Nanobody design against Escherichia coli integrase

Target, Escherichia coli integrase: MDHYCTVSDTKEADYVLYDGDGLELLIKSSGSKIWQFRYIRPVTKKRAKKSIGPYPSVTLADARNYRAESRSLLAKQIDPQEHQQEQLRSSLEAKTNTFQLVAER

Starting nanobody, numbered sequentially rather than by an antibody scheme: QVQLQESGGGSVQAGGSLTLSCAASGYDENINFEGWFRQAPGKENEGVAAIEFIGGTTTYADSVKGRFTISRDNAKDTVYLRMNSLKPEDTAIYYCASFSSGYGGRKALDYWGQGTQVTVSS

Predicted starting complex, target first:
């Protein structure tokens, strides 16, 4: 099923397991496992890294979906982190309108 | 289903700090993002901050940027709002919420807490 569920760790230093196309699982010396996505920002050309979330709460499938969506945006010269921030801002505004109905109750 | 319980509200002098907690119980595999909202008499209701469940992207209302920080502890299923440099205009009832997506034809659901009072005095 999921190879990452059986990864043994050593406690000396952090290390990374690569899943391809920018997706990595960071294994901390503490034993914590964190999904990360590395990419190059389209405009500035600077390296970027996004911590996606902890394994196993964020599953391998979740992490790979995040990678797929991010790489689709990168192909269009759109920075995935900037895109997601704007989408979240729009969602927060939309839910503020819904909030007025709940608060009156 | 998901139930939300806020805690950490109270009274504080201007310039002070508070941290609100929103503990979730229950289960919804399609949670998309979580947020904090506030309501105060004589002011428009406001979305204060939001955090995506996957990826952890955050956003803030302009009125709180630089002073408030939203974060999530996945191990405890808890979302926090750390509020620094509090002002009297931050006085409100604060509500946490979790929002599921309608992915896969499932109905999108909104889950709301009961609210916790924050009072900031001069």

Every structure and every change in binding described here is computed, not measured.

Does p.Gly55Asn in the nanobody leave predicted binding unchanged?

Result: No, predicted binding drops sharply. In the parent, the best design so far, Gly55 of the CDR2 loop hydrogen-bonds through its backbone to target Lys50 and to the backbone of target Ile52. The variant cannot be placed reliably on the target, perhaps because this close approach needs glycine's small size or flexibility.

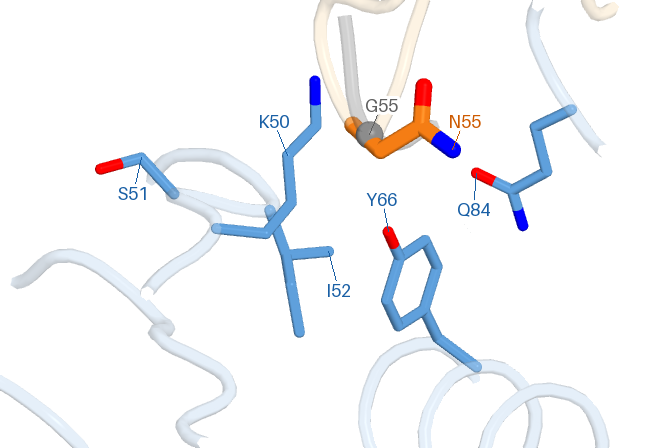
The p.Gly55Asn variant overlaid on the parent's pose, with the old residue gray, the new orange, and target Lys50, Ile52 and Tyr66 blue. Each close-up shows one of several predicted models, with close polar atoms joined by dashes; the text counts only contacts that most of the models share.

For p.Gly55Asp, in which direction, if any, does predicted binding move?

Result: Steeply downward in the prediction. Aspartate could in principle pair with target Lys50, yet no dependable complex emerges, again suggesting that backbone fit matters here.

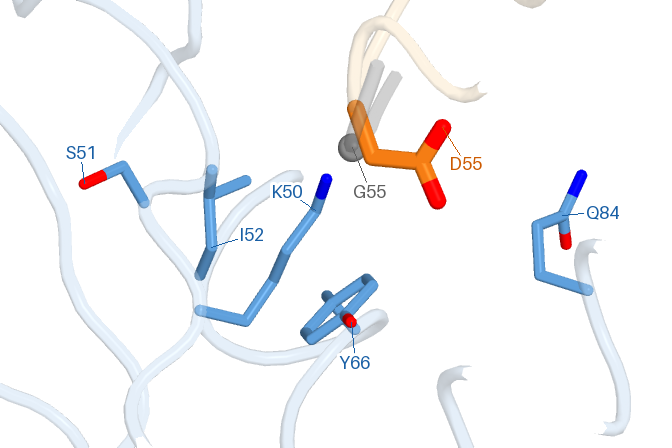
Binder p.Gly55Asp beside target Lys50, Ile52 and Tyr66.

Does p.Gly56Asp + p.Phe99Trp + p.Tyr103Ser favour or disfavour modelled binding?

Result: It favours modelled binding and becomes the parent. In CDR3, Trp99 keeps phenylalanine's contact with target Lys95, extends to Leu92 and hydrogen-bonds to Ser91, as its larger, nitrogen-containing ring allows. Binder Asp56 forms a salt bridge with target Lys50, which loses its bond to binder Gly55, while Ser103 only grazes target Gln87. No single substitution can be credited.

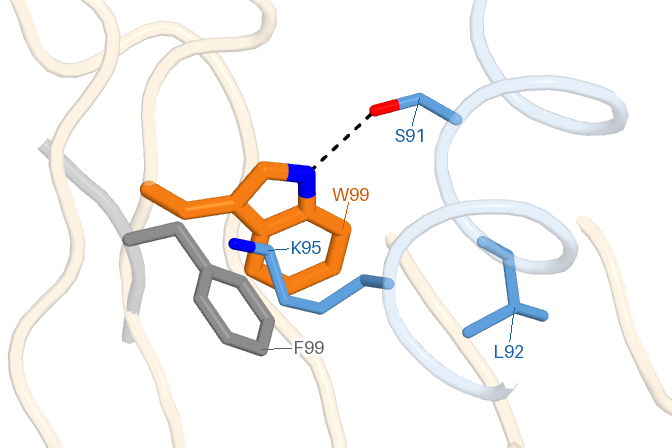
Binder p.Phe99Trp with target Ser91, Leu92 and Lys95.

Is computed binding the same after p.Phe33Trp + p.Thr57Ile + p.Asp110Trp?

Result: No, computed binding falls greatly, with no trustworthy complex. The substitutions remove the Thr57 hydroxyl, a likely partner of target Lys50, and the Asp110 charge that pairs with target Lys95. They also enlarge Phe33 of CDR1, which rests on target Leu88 and Ser91. Lost polar bonds or crowding could be responsible.

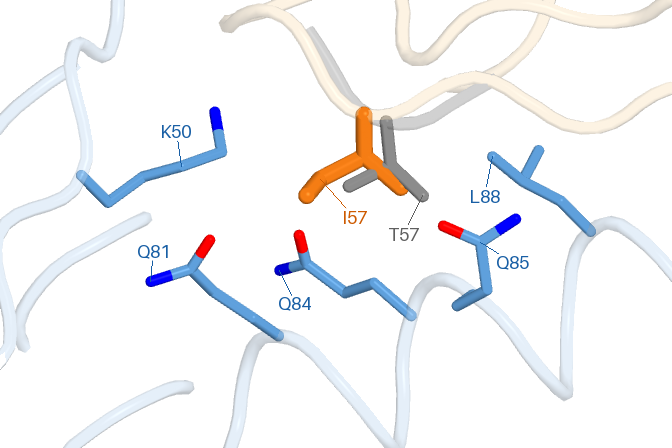
Binder p.Thr57Ile among target Lys50, Gln84, Gln85 and Leu88.

Which way, if either, does p.Ala50Glu + p.Ile54Ser + p.Thr59Val shift predicted binding?

Result: Downward: predicted binding deteriorates badly, and the nanobody's placement is uncertain. The parent's Ala50 and Thr59 lie against target Leu88 and Leu92, and its Ile54 against target Val58 and Asp62. A charge beside the leucines and the loss of isoleucine's nonpolar bulk are both plausible costs.

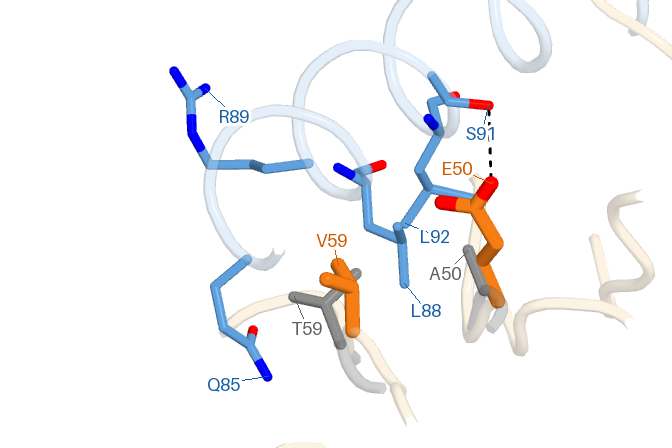
Binder p.Thr59Val and p.Ala50Glu with target Leu88, Arg89 and Leu92.

Does p.Ile51Tyr + p.Gly55Leu + p.Ser101Leu help or hinder modelled binding?

Result: It strongly hinders modelled binding, leaving no reliable arrangement to inspect. The parent's Ile51 and Ser101 merely brush target Leu88 and Ser91, respectively. Losing Gly55 is a natural suspect, though its effect is not isolated.

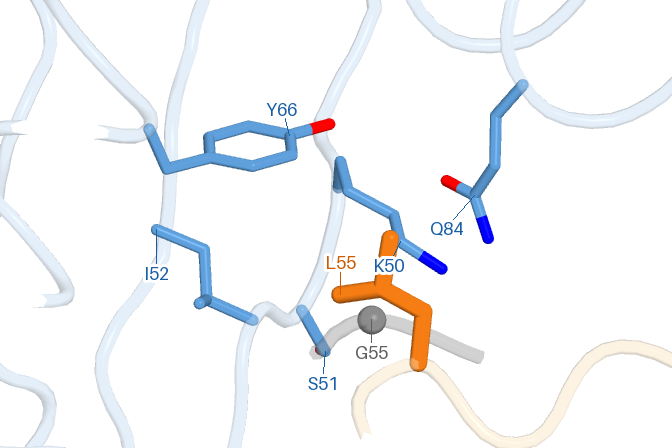
Binder p.Gly55Leu near target Ile52, Tyr66 and Gln84.

Does p.Phe33Leu + p.Ile51Val + p.Gly55Ala leave predicted binding unchanged?

Result: No, predicted binding goes down. Ala55 keeps the backbone bond to target Ile52 and adds contacts with target Lys50 and Tyr66, but binder Asp56 and Thr57 both lose their bonds to that lysine. The smaller Leu33 holds target Leu88 while losing Ser91, and binder Val51 stays peripheral. Even a methyl group at binder position 55 may disturb its neighbours.

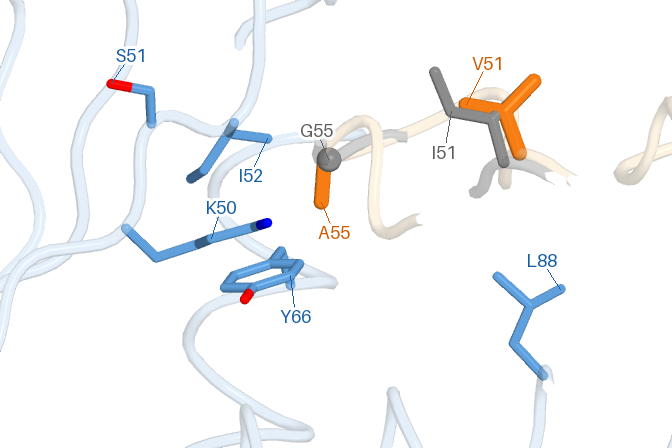
Binder p.Gly55Ala and p.Ile51Val with target Lys50, Ile52, Tyr66 and Leu88.

For p.Thr58Ser + p.Thr59Ser + p.Trp99His, what is the direction of any computed change?

Result: Downward: computed binding is much poorer, and no credible complex is found. The parent's Thr58 bonds to target Gln85 through its backbone, which serine could also do. Trimming Thr59 and Trp99, which together cover target Leu88, Leu92 and Lys95, seems the likelier cost.

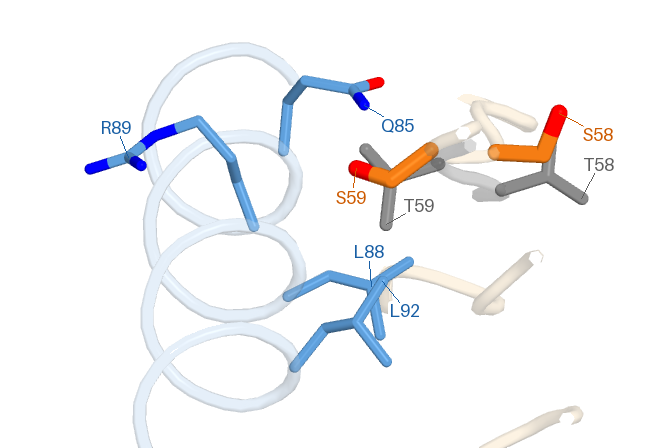
Binder p.Thr59Ser and p.Thr58Ser overlaid on the parent's pose, by target Gln85, Leu88 and Leu92.

Is p.Glu52Met + p.Asp56Gly + p.Ala108Asp expected to favour or disfavour binding?

Result: It is expected to favour binding and becomes the parent. Glu52 bonds to target Lys50 and Gln84, whereas Met52 lies along target Gln84, Gln87 and Leu88. Both salt bridges to target Lys50, from binder Glu52 and Asp56, disappear, but Gly55 regains its backbone bond there. Binder Asp108 makes no lasting contact. Packing and backbone fit may outweigh charge pairing here.

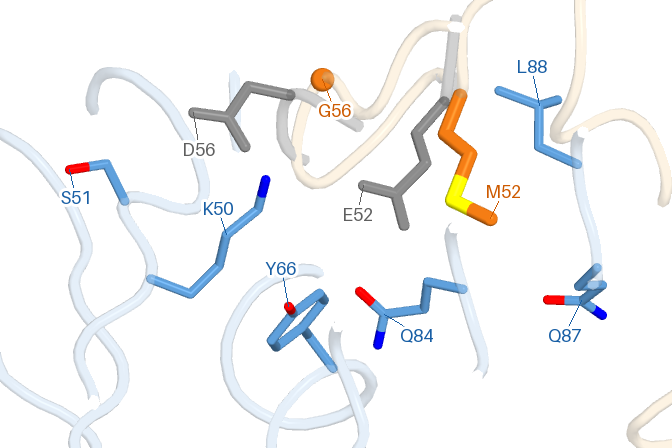
Binder p.Glu52Met and p.Asp56Gly with target Lys50, Gln84, Gln87 and Leu88.

Does modelled binding hold steady with p.Met52Asp + p.Gly55Gln + p.Ser101Thr?

Result: No, modelled binding falls steeply. The short, charged Asp52 hardly reaches the helix that methionine covers. Gln55 gains a hydrogen bond to target Gln84 but forfeits the backbone bonds to target Lys50 and Ile52, while binder Thr101 remains marginal.

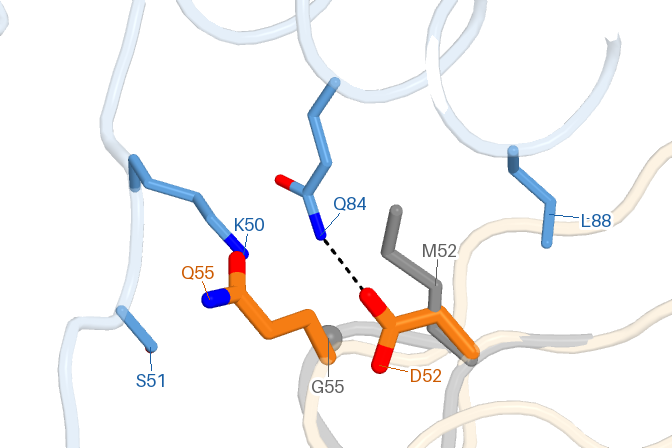
Binder p.Gly55Gln and p.Met52Asp near target Lys50, Gln84 and Leu88, with the parent overlaid on the new pose.

For p.Phe53Ile, in which direction, if any, does predicted binding move?

Result: Upward: predicted binding improves, and this variant becomes the parent. Neither side chain at this CDR2 position touches the target consistently, so direct contacts do not explain the gain. Binder Thr57 recovers its hydrogen bond to target Lys50, possibly because the loop settles differently.

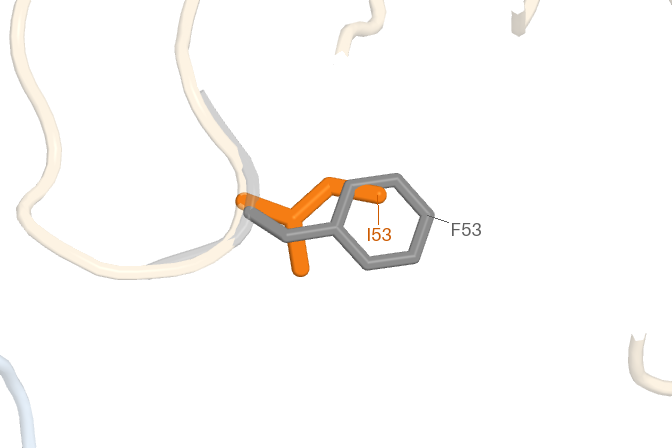
Binder p.Phe53Ile, with no target residue near enough to draw.

Does p.Gly55Ile favour or disfavour computed binding?

Result: It disfavours computed binding. Ile55 retains the backbone bond to target Lys50 and presses against target Ile52, Tyr66 and Gln84, but the backbone pairing with Ile52 is gone. The added packing apparently fails to compensate.

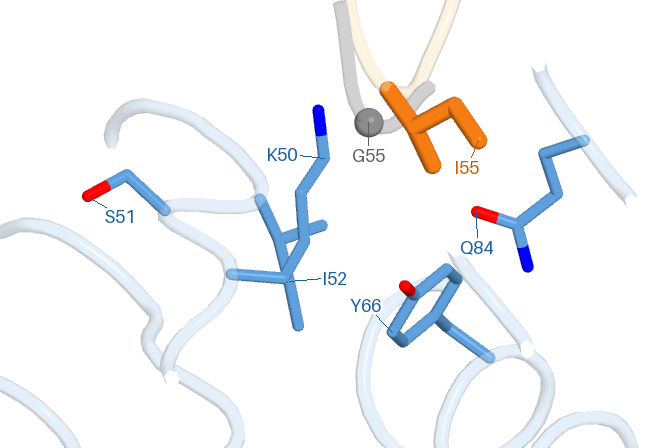
Binder p.Gly55Ile among target Lys50, Ile52, Tyr66 and Gln84.

Does p.Phe33Glu + p.Gly56Ser + p.Trp99Phe leave predicted binding unchanged?

Result: No, predicted binding declines. Glu33 keeps target Leu88 and hydrogen-bonds to Ser91 but loses Gln87. Binder Phe99 retains only target Lys95, giving up Ser91 and Leu92, and binder Ser56 scarcely makes contact. Reduced aromatic coverage of the helix may account for the decline.

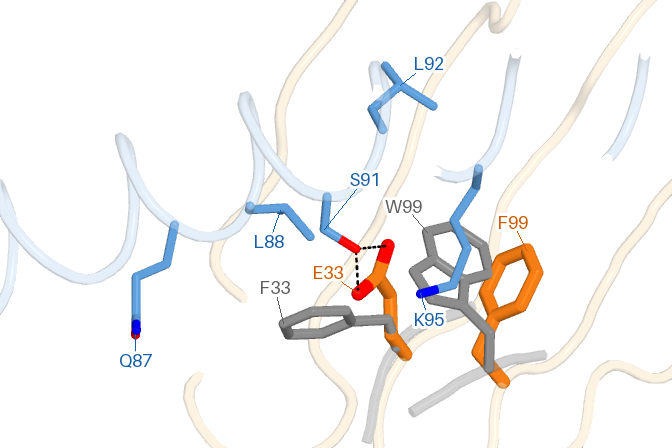
Binder p.Phe33Glu and p.Trp99Phe with target Gln87, Ser91, Leu92 and Lys95.

Which way, if either, does p.Gly55Leu + p.Thr58Met + p.Thr59Leu shift modelled binding?

Result: Downward: modelled binding is far weaker. Leu55 touches target Tyr66 and Gln84 but loses both of glycine's backbone bonds. Met58 preserves the backbone bond to target Gln85, while Leu59 no longer meets target Leu92. Binder Ile54 also leaves target Val58, suggesting a displaced CDR2.

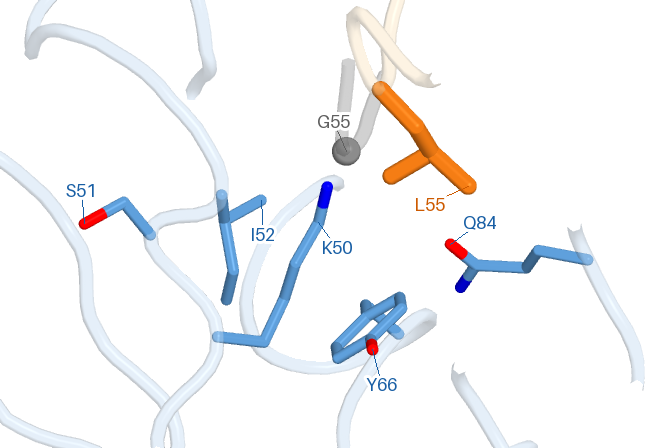
Binder p.Gly55Leu beside target Lys50, Ile52, Tyr66 and Gln84.

Is p.Ala50Val + p.Gly56Trp + p.Thr57Asp predicted to help or hinder binding?

Result: It is predicted to hinder binding severely. Val50 still meets target Leu88 and Leu92, Trp56 reaches target Pro54, and Asp57 replaces a hydrogen bond to target Lys50 with a salt bridge. However, binder Met52 loses target Gln87 and binder Trp99 loses target Leu92. Added bulk may shift the fit, though the contacts do not fully explain so large a drop.

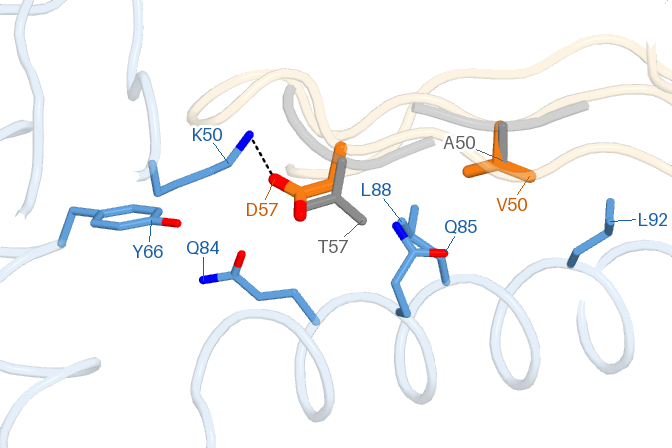
Binder p.Thr57Asp and p.Ala50Val with target Lys50, Gln84, Leu88 and Leu92.

Is computed binding the same after p.Phe33Glu + p.Trp99Phe + p.Asp108Gly?

Result: No, computed binding goes down. Glu33 again loses target Gln87, Phe99 loses target Ser91 and Leu92, and binder position 108 still has no stable contact. The repeated decline points to the shared pair of substitutions without separating them.

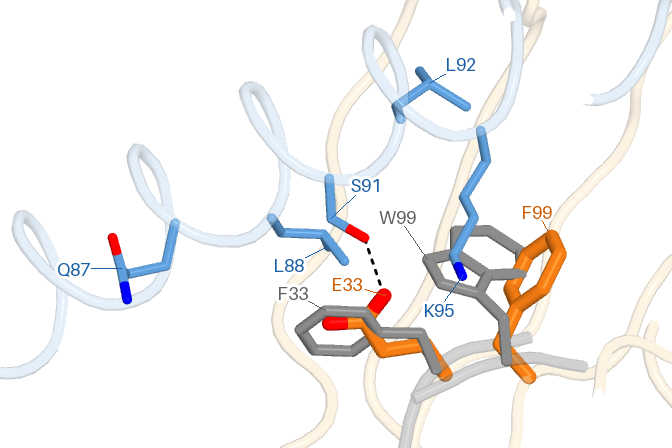
Binder p.Phe33Glu and p.Trp99Phe against target Leu88, Ser91, Leu92 and Lys95.

The best design carries p.Glu52Met + p.Phe53Ile + p.Phe99Trp + p.Tyr103Ser + p.Ala108Asp. It has a confidently modelled interface and is predicted to bind far better than the starting nanobody.

Its sequence: QVQLQESGGGSVQAGGSLTLSCAASGYDENINFEGWFRQAPGKENEGVAAIMIIGGTTTYADSVKGRFTISRDNAKDTVYLRMNSLKPEDTAIYYCASWSSGSGGRKDLDYWGQGTQVTVSS

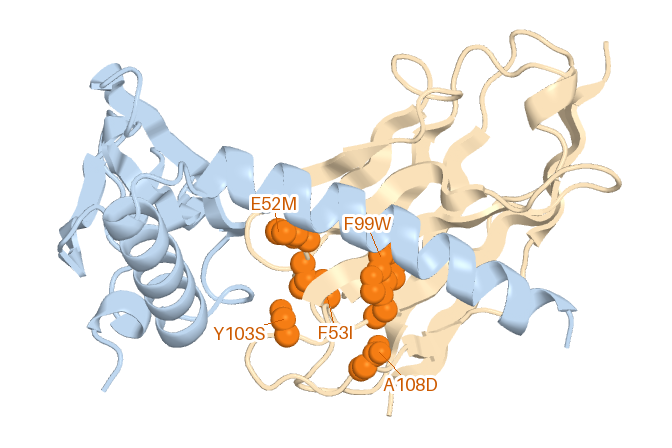
The whole final complex, with the target pale blue, the binder pale orange and side chains differing from the start as orange spheres.

The predictions favour a binder that covers the target's helical surface from Gln84 to Lys95 with aromatic Phe33 and Trp99, flexible nonpolar Met52, and compact Ala50 and Thr59, while its Asp110 pairs with target Lys95. These preferences come from combined substitutions. Binder framework residues Phe37, Asn45, Tyr95 and Trp112 surround target Phe99, though alternatives there are untested.

At the target strand bearing Lys50 and Ile52, the predictions favour backbone hydrogen bonds from binder Gly55, supported by polar Thr57, with isoleucine preferred to phenylalanine at binder position 53. They argue most consistently against replacing Gly55, and more tentatively against crowding CDR2, shrinking the aromatic contacts or placing acidic side chains against the target's leucines.